# Nanobody mutations against a Haliea sigma-70 domain protein

The starting design is a nanobody (VHH) that sits with CDR2 against the target's helices and CDR3 along its N-terminal loop. The target is an RNA polymerase sigma-70 region 2 domain-containing protein from Haliea sp.

Target sequence: MSYYIDNMKFEELIGQFKSGDKSKEDELFGMFDTLIDRLMLSFKFKVDHEEAKQECFLLILKVLNNFNRDSGQAFNYFTTVILNNLRLLYSKAKKYNEKMDNYKAIKSGNYIPSSAPTDPL

Starting design: EVQLQASGGGLVQPGGSLRLSCAASGITDSFPIMSWYRQAPGKQREVVATILDEDLPDYQDSVEGRFTISRDMAKNTVYLQMNSLKPEDTAVYFCNALELGGGGKDYWGQGTQVTVSS

In silico complex, binder last:
């Protein structure tokens, strides 16, 4: 498969889930699991892999009801959500430069990470 | 079509430096995740450094403080400055782009050999 996620299927499953049809929730959360795993491969982890994944799933559940078709493609929306959360987890381990947190929030949508300036070691 | 062209490898003595470059074309996502990976003989390919944008790099512990990843958005080029090289840094280095639009897709450059020996 040349893509990690089929966005048409992804949006179909999200729509079913939001309508109260839980019959395919395992398939839906399997797609989220695949996306999280690929994003986490790109980063060196300072925290437990399963704990970081659990935090991503908790965030996804919090924002899932807020997603609608006016937000753009579901893949792009949830990728941004997950990536911002992973940035936040890594920034806690890396002592981020504080002056960049407002800039990153604007570029990444509504999520506002807390960070401190990164000092070159 | 996305193309990644990596260069800058070579033979260097321990303690030396090299700068790898990865020129990217055809990427339509404004902020693909760009990474350098390496693979030593008989080992699995491993991430060395990743950059999301100009100001958010991440490094493997073994190279932090010695390697610097950077990105020139105007040239669509990612660099890996490698200082204080050690024999254990010997590997084929690969550039990777993860394009996030349309369902997520990996693109890989050709490897470039880095050899650190006396």
């Amino acid at each position: 498969m040349s893509y990690y996620i089929d966005n048409m299927k992804f949006e179909e499953l999200i729509g079913q889930f939001k309508s109260g049809d839980k019959s395919k929730e395992d398939e839906l959360f399997g797609m989220f699991d695949t996306l999280i795993d690929r994003l986490m491969l790109s980063f060196k982890f300072k925290v437990d892999h399963e704990e970081a994944k659990q935090e991503c799933f908790l965030l996804i559940l919090k924002v899932l009801n807020n997603f609608n078709r006016d937000s753009g493609q579901a893949f792009n929306y949830f990728t941004t959500v997950i990536l911002n959360n992973l940035r936040l987890l890594y920034s806690k381990a890396k002592k981020y430069n504080e002056k960049m947190d407002n800039y990153k929030a604007i570029k990444s949508g509504n999520y506002i990470p807390s960070s401190a300036p990164t000092d070159p070691l | 079509e996305v193309q990644l062209q990596a260069s800058g490898g070579g033979l260097v003595q321990p303690g030396g430096s090299l700068r790898l470059s990865c020129a990217a074309s055809g990427i339509t996502d404004s902020f693909p995740i760009m990474s350098w990976y390496r693979q030593a003989p008989g080992k699995q390919r491993e991430v060395v450094a990743t950059i999301l944008d100009e100001d958010l790099p991440d490094y493997q512990d073994s190279v932090e403080g010695r390697f610097t990843i950077s990105r020139d958005m105007a040239k669509n080029t990612v660099y890996l400055q490698m200082n204080s090289l050690k024999p254990e840094d010997t590997a084929v280095y690969f550039c990777n782009a993860l394009e996030l639009g349309g369902g997520g897709k990996d693109y890989w450059g050709q490897g470039t050999q880095v050899t650190v020996s006396s």

All structures are predicted, and each effect comes from comparing modelled interfaces, not from measurement. Numbering is sequential along each chain rather than by an antibody scheme.

In CDR3, G103 and G104 form backbone hydrogen bonds with target Y4, and D106 forms a salt bridge with target R38. In CDR2, T50 and L52 rest against target F43, while D53 pairs with target R87. Every mutation is in the binder and is made on the incumbent, the best design so far.

1. G101L+G104R replaces a glycine that grazes target Y3, F75 and N76 and another that bonds to target Y4. The modelled interface deteriorates sharply, leaving no reliable pose. The loop may lack room for large side chains, though neither mutation can be singled out.

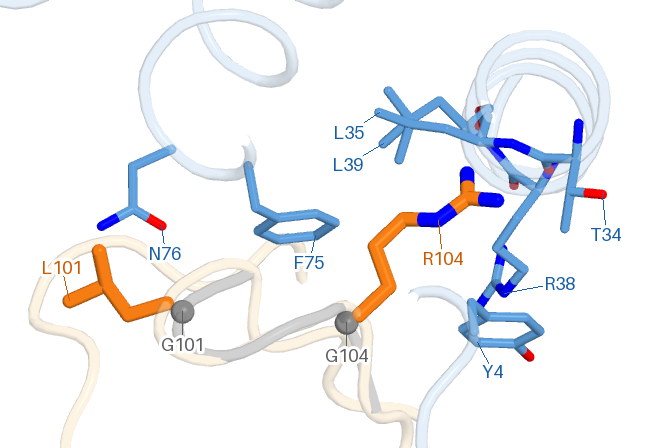
G101L+G104R laid onto the incumbent's pose near target Y4, R38 and F75, with old side chains gray, new ones orange and target residues blue. Throughout, dashed lines are the polar contacts of just the one model drawn; the text goes by what most predictions agree on, which may be fewer bonds.

2. G102P+G104D changes G102, lightly touching target Y3, I5, Q73, F75 and N76, and G104, the backbone partner of target Y4. Predicted affinity is far lower. The binder has no settled placement, perhaps because the loop needs backbone angles that glycine adopts most easily.

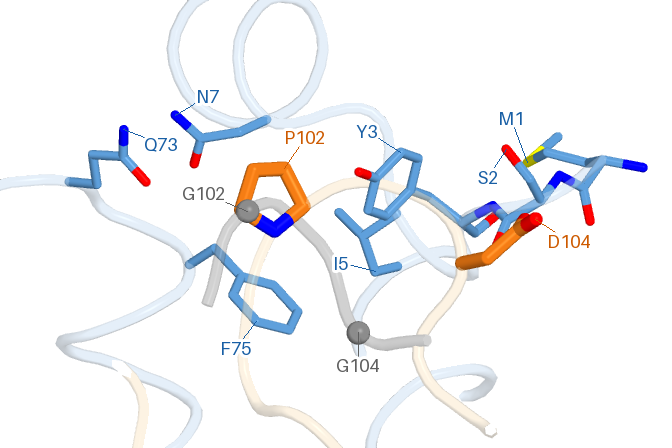
G102P+G104D laid onto the incumbent's pose near target Y3, I5 and F75.

3. D58S+G101S alters D58, which lies against target F43 and bonds to the backbone of target K44, and the loosely engaged G101. The pair is computed to be favorable and is carried forward. S58 now meets target Y90, S101 stays peripheral, and binder E64 gains a salt bridge to target K46. Either serine could be responsible.

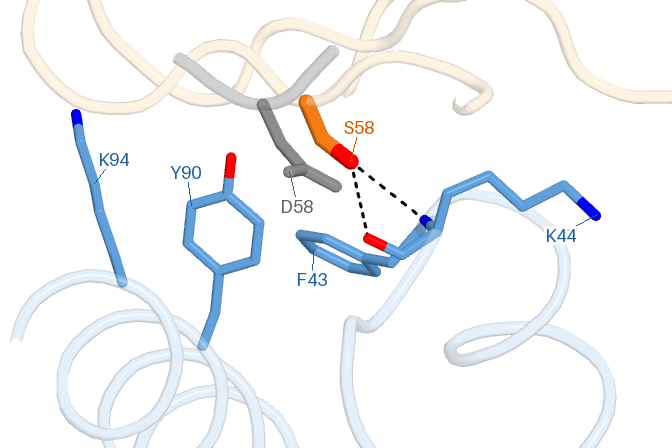
D58S with target F43, K44, Y90 and K94.

4. L52V+G104E shortens a leucine resting on target F43 and R87 and puts an acid at the glycine bonded to target Y4. It is predicted to be severely damaging, with no dependable pose. Losing G104 is the feature shared with trials 1 and 2.

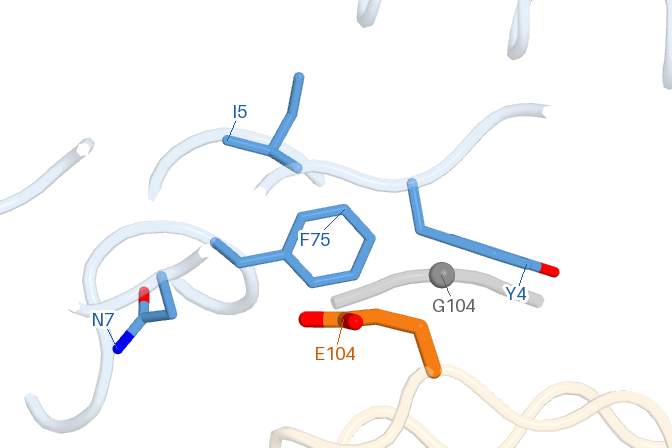
G104E with target Y4, I5, N7 and F75.

5. L56P+L100H replaces leucines that contact the target at R87 and Y90, and at T79, respectively. This is computed to be strongly unfavorable, and the placement becomes uncertain. Proline may distort CDR2, or histidine may be too polar for its site.

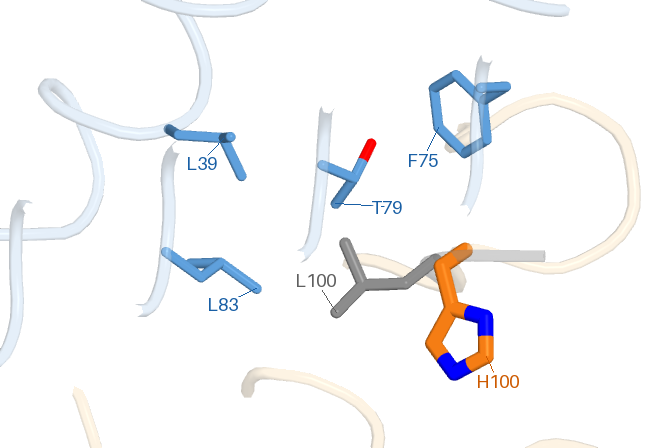
L100H laid onto the incumbent's pose near target L39, F75, T79 and L83.

6. N96Y enlarges a residue that only brushes target R38. Predicted affinity is much lower, and no clear pose emerges. Light contact evidently does not imply spare room: the ring may crowd the interface or the base of CDR3.

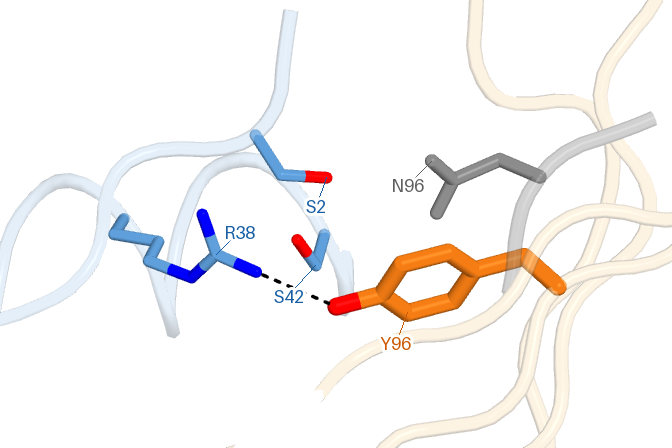
N96Y with target S2, R38 and S42.

7. L98V trims a leucine in slight contact with target Y4, L39 and S42. The modelled interface deteriorates greatly. There is no trustworthy pose to inspect, but the shorter, beta-branched valine may lack the necessary reach.

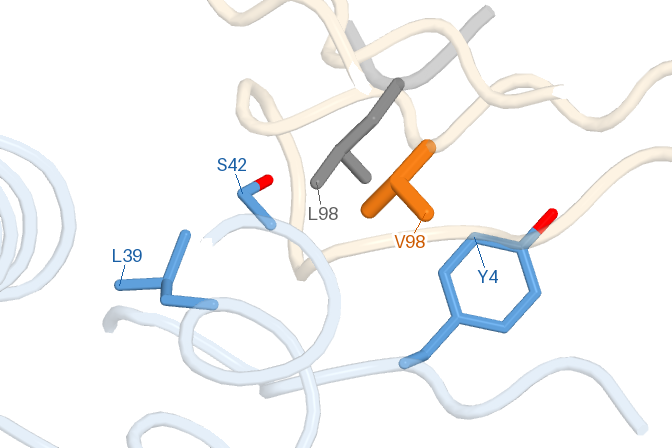
L98V with target Y4, L39 and S42.

8. L56F puts an aromatic ring where leucine meets target R87 and Y90. It is predicted to be advantageous and joins the incumbent. F56 keeps both contacts and also reaches target F43, probably because a broad ring covers this aromatic patch more fully. Binder S58 also settles against target F43, and binder K105 bonds to the backbone of target M1.

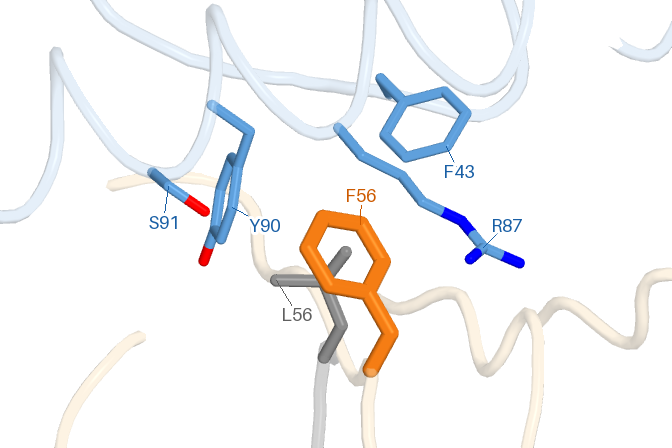
L56F with target F43, R87, Y90 and S91.

9. D53Y+D106Y removes the acids paired with target R87 and R38; D106 also hydrogen-bonds to target Y4. The combination is computed to be highly unfavorable and cannot be placed with confidence. Tyrosine cannot form either salt bridge, a likely cause, although the separate costs are unknown.

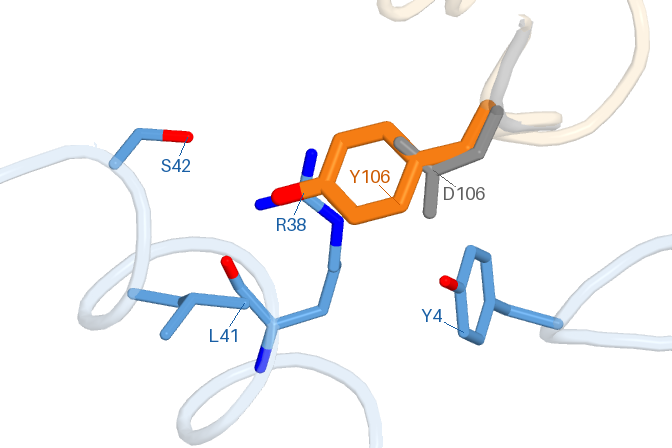
D106Y laid onto the incumbent's pose near target Y4, R38, L41 and S42.

10. I33V shortens a CDR1 residue lying against target L83. The mutation is predicted to be tolerated, without clear gain, so the incumbent stays. V33 contacts target F43 instead, suggesting that one hydrophobic contact substitutes for another.

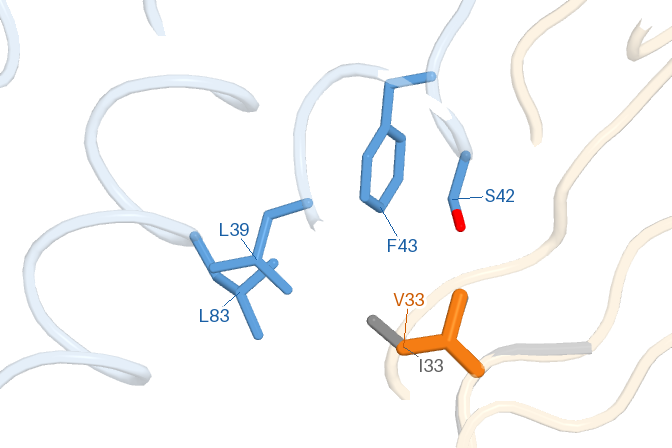
I33V with target L39, S42, F43 and L83.

11. L52F enlarges the leucine touching target F43, L83 and R87. Predicted affinity is about the same, and leucine is retained. F52 trades target R87 for target S42, while binder S58 loses contact with target F43. The gains and losses may cancel.

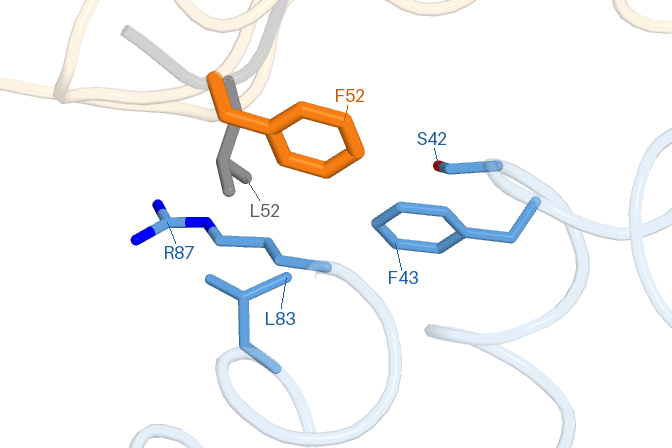
L52F with target S42, F43, L83 and R87.

12. L98W places a bulky ring where leucine leans on target R38. The modelled interface deteriorates. W98 adds contacts with target L35, L39 and F75, but binder D106 and K105 lose their hydrogen bonds to target Y4 and M1. The extra bulk plausibly shifts CDR3 out of alignment with the target's N-terminal loop.

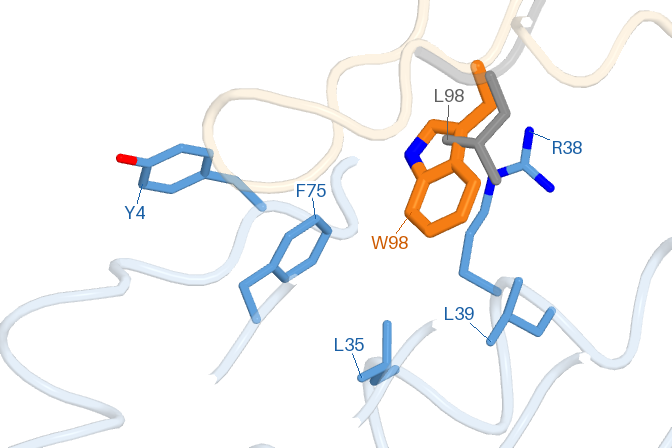
L98W with target Y4, L35, R38, L39 and F75.

13. G103R replaces the glycine whose backbone pairs with target Y4 and I5. Predicted affinity is lower. R103 rests on and hydrogen-bonds to target Y3, but the backbone pairing disappears, as does binder D106's hold on target Y4. The new contact seems a poor exchange.

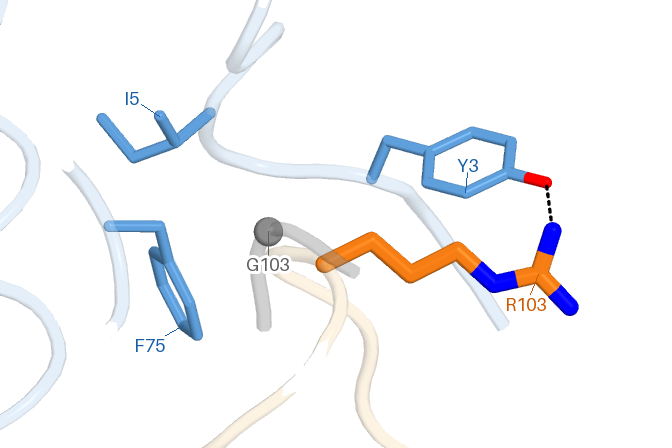
G103R with target Y3, I5 and F75.

14. E54G+G104S changes a glutamate with no consistent target contact and the glycine paired with target Y4. It is predicted to be very damaging, leaving the pose unresolved. Even serine may be too large at 104, although E54G could also loosen CDR2.

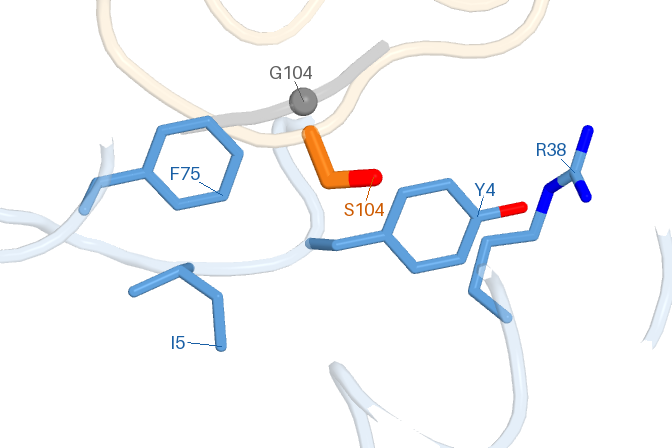
G104S laid onto the incumbent's pose near target Y4, I5, R38 and F75.

15. Y59D+S101E introduces acids at Y59, whose backbone bonds to target Y90, and S101, which skims target Y3 and N76. The pair is computed to be unfavorable. That bond is lost, and neither acid makes more than glancing contact. Binder S58 also leaves target F43, so the tyrosine may help hold CDR2 in shape.

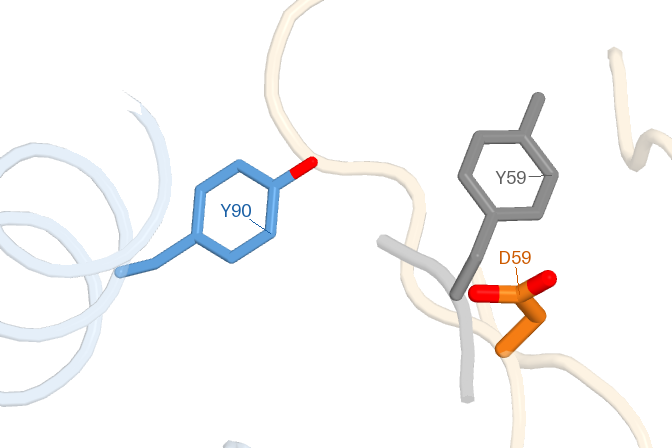
Y59D with target Y90.

16. F31I+P57T alters F31, which has no lasting target contact, and P57, which just reaches target Y90. The modelled interface improves, and both mutations enter the incumbent. The T57 backbone hydrogen-bonds to target Y90 and binder F56 extends to target L86, though binder L52 and L100 lose packing against target R87 and T79. Removing proline may let CDR2 settle closer, but F31I could contribute too.

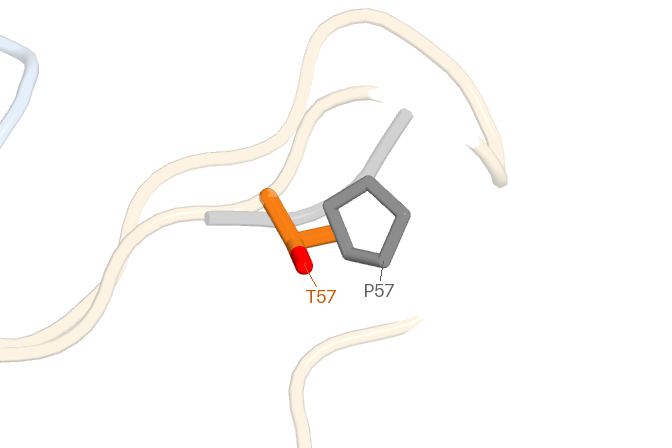
P57T, with no target residue near enough to be drawn.

17. S35D+D53S adds an acid at a serine grazing target S42 and removes the one paired with target R87. Predicted affinity is far lower, with no credible pose. Losing the salt bridge or burying a new charge could each explain this.

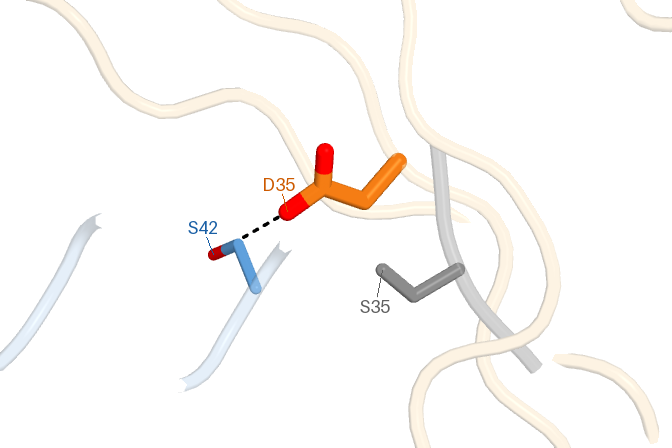
S35D with target S42.

18. L52G+G104P removes a side chain now lightly touching target F43, L83 and R87 and replaces the glycine bonded to target Y4. The modelled interface deteriorates severely, and no firm placement remains. Proline restricts the backbone and lacks an amide hydrogen, which may prevent pairing, while G52 may leave a cavity.

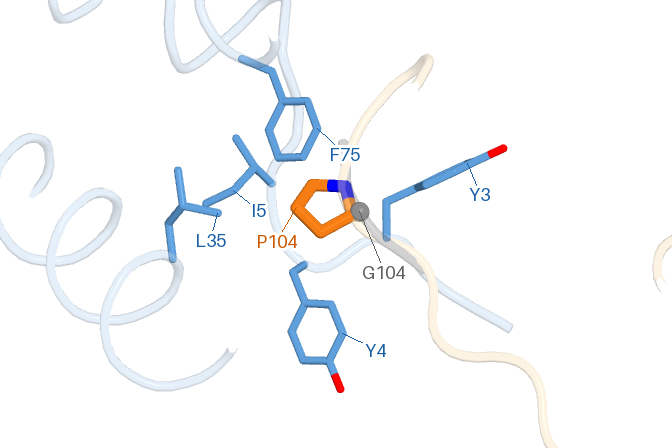
G104P laid onto the incumbent's pose near target Y3, Y4, I5 and F75.

19. L98V is applied to the current incumbent, where leucine sits against target Y4 and R38. It is computed to be strongly unfavorable. V98 only grazes target S42, and binder G104 and D106 lose their hydrogen bonds to target Y4. Together with trials 7 and 12, this suggests that leucine's size and shape keep CDR3 seated.

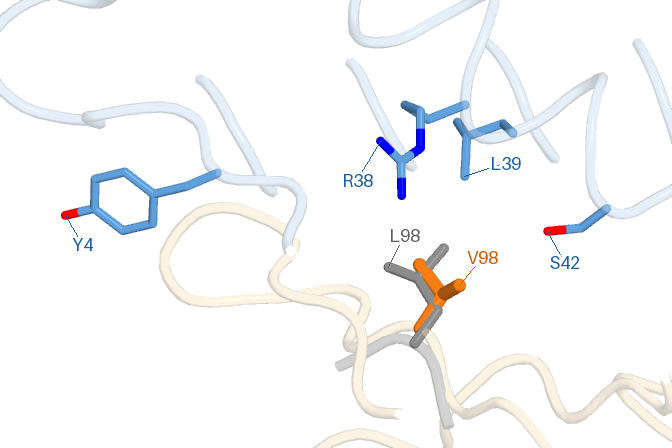
L98V with target Y4, R38, L39 and S42.

The best design overall carries F31I+L56F+P57T+D58S+G101S. Its interface is modelled with confidence, and its predicted affinity is far higher than the starting design's.

Final design: EVQLQASGGGLVQPGGSLRLSCAASGITDSIPIMSWYRQAPGKQREVVATILDEDFTSYQDSVEGRFTISRDMAKNTVYLQMNSLKPEDTAVYFCNALELSGGGKDYWGQGTQVTVSS

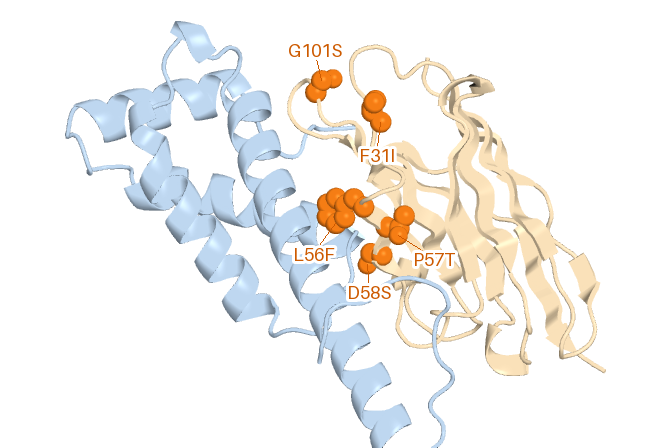
The final complex, with the target pale blue, the binder pale orange and side chains that differ from the start as orange spheres.

Against this target, the predictions favor a CDR3 that pairs backbone to backbone with target Y4 and I5, using glycine at binder positions 103 and 104. Every G104 replacement fares very poorly, although each comes with a second mutation. Binder position 98 prefers leucine to both valine and tryptophan, and N96, which ends up hydrogen-bonded to target R38, is preferred to tyrosine.

In CDR2, the predictions favor an aromatic residue at 56 against target F43, L86, R87 and Y90, the only gain traced to a single mutation. Small polar residues at 57 and 58 accompany the other gains. Binder positions 33 and 52 accept modest hydrophobic swaps. Acids at binder 53 and 106 appear worth keeping opposite target R87 and R38, on the evidence of paired mutations. Above all, the predictions disfavor adding side-chain contacts at the expense of CDR3's hydrogen bonds to the target's N-terminal loop.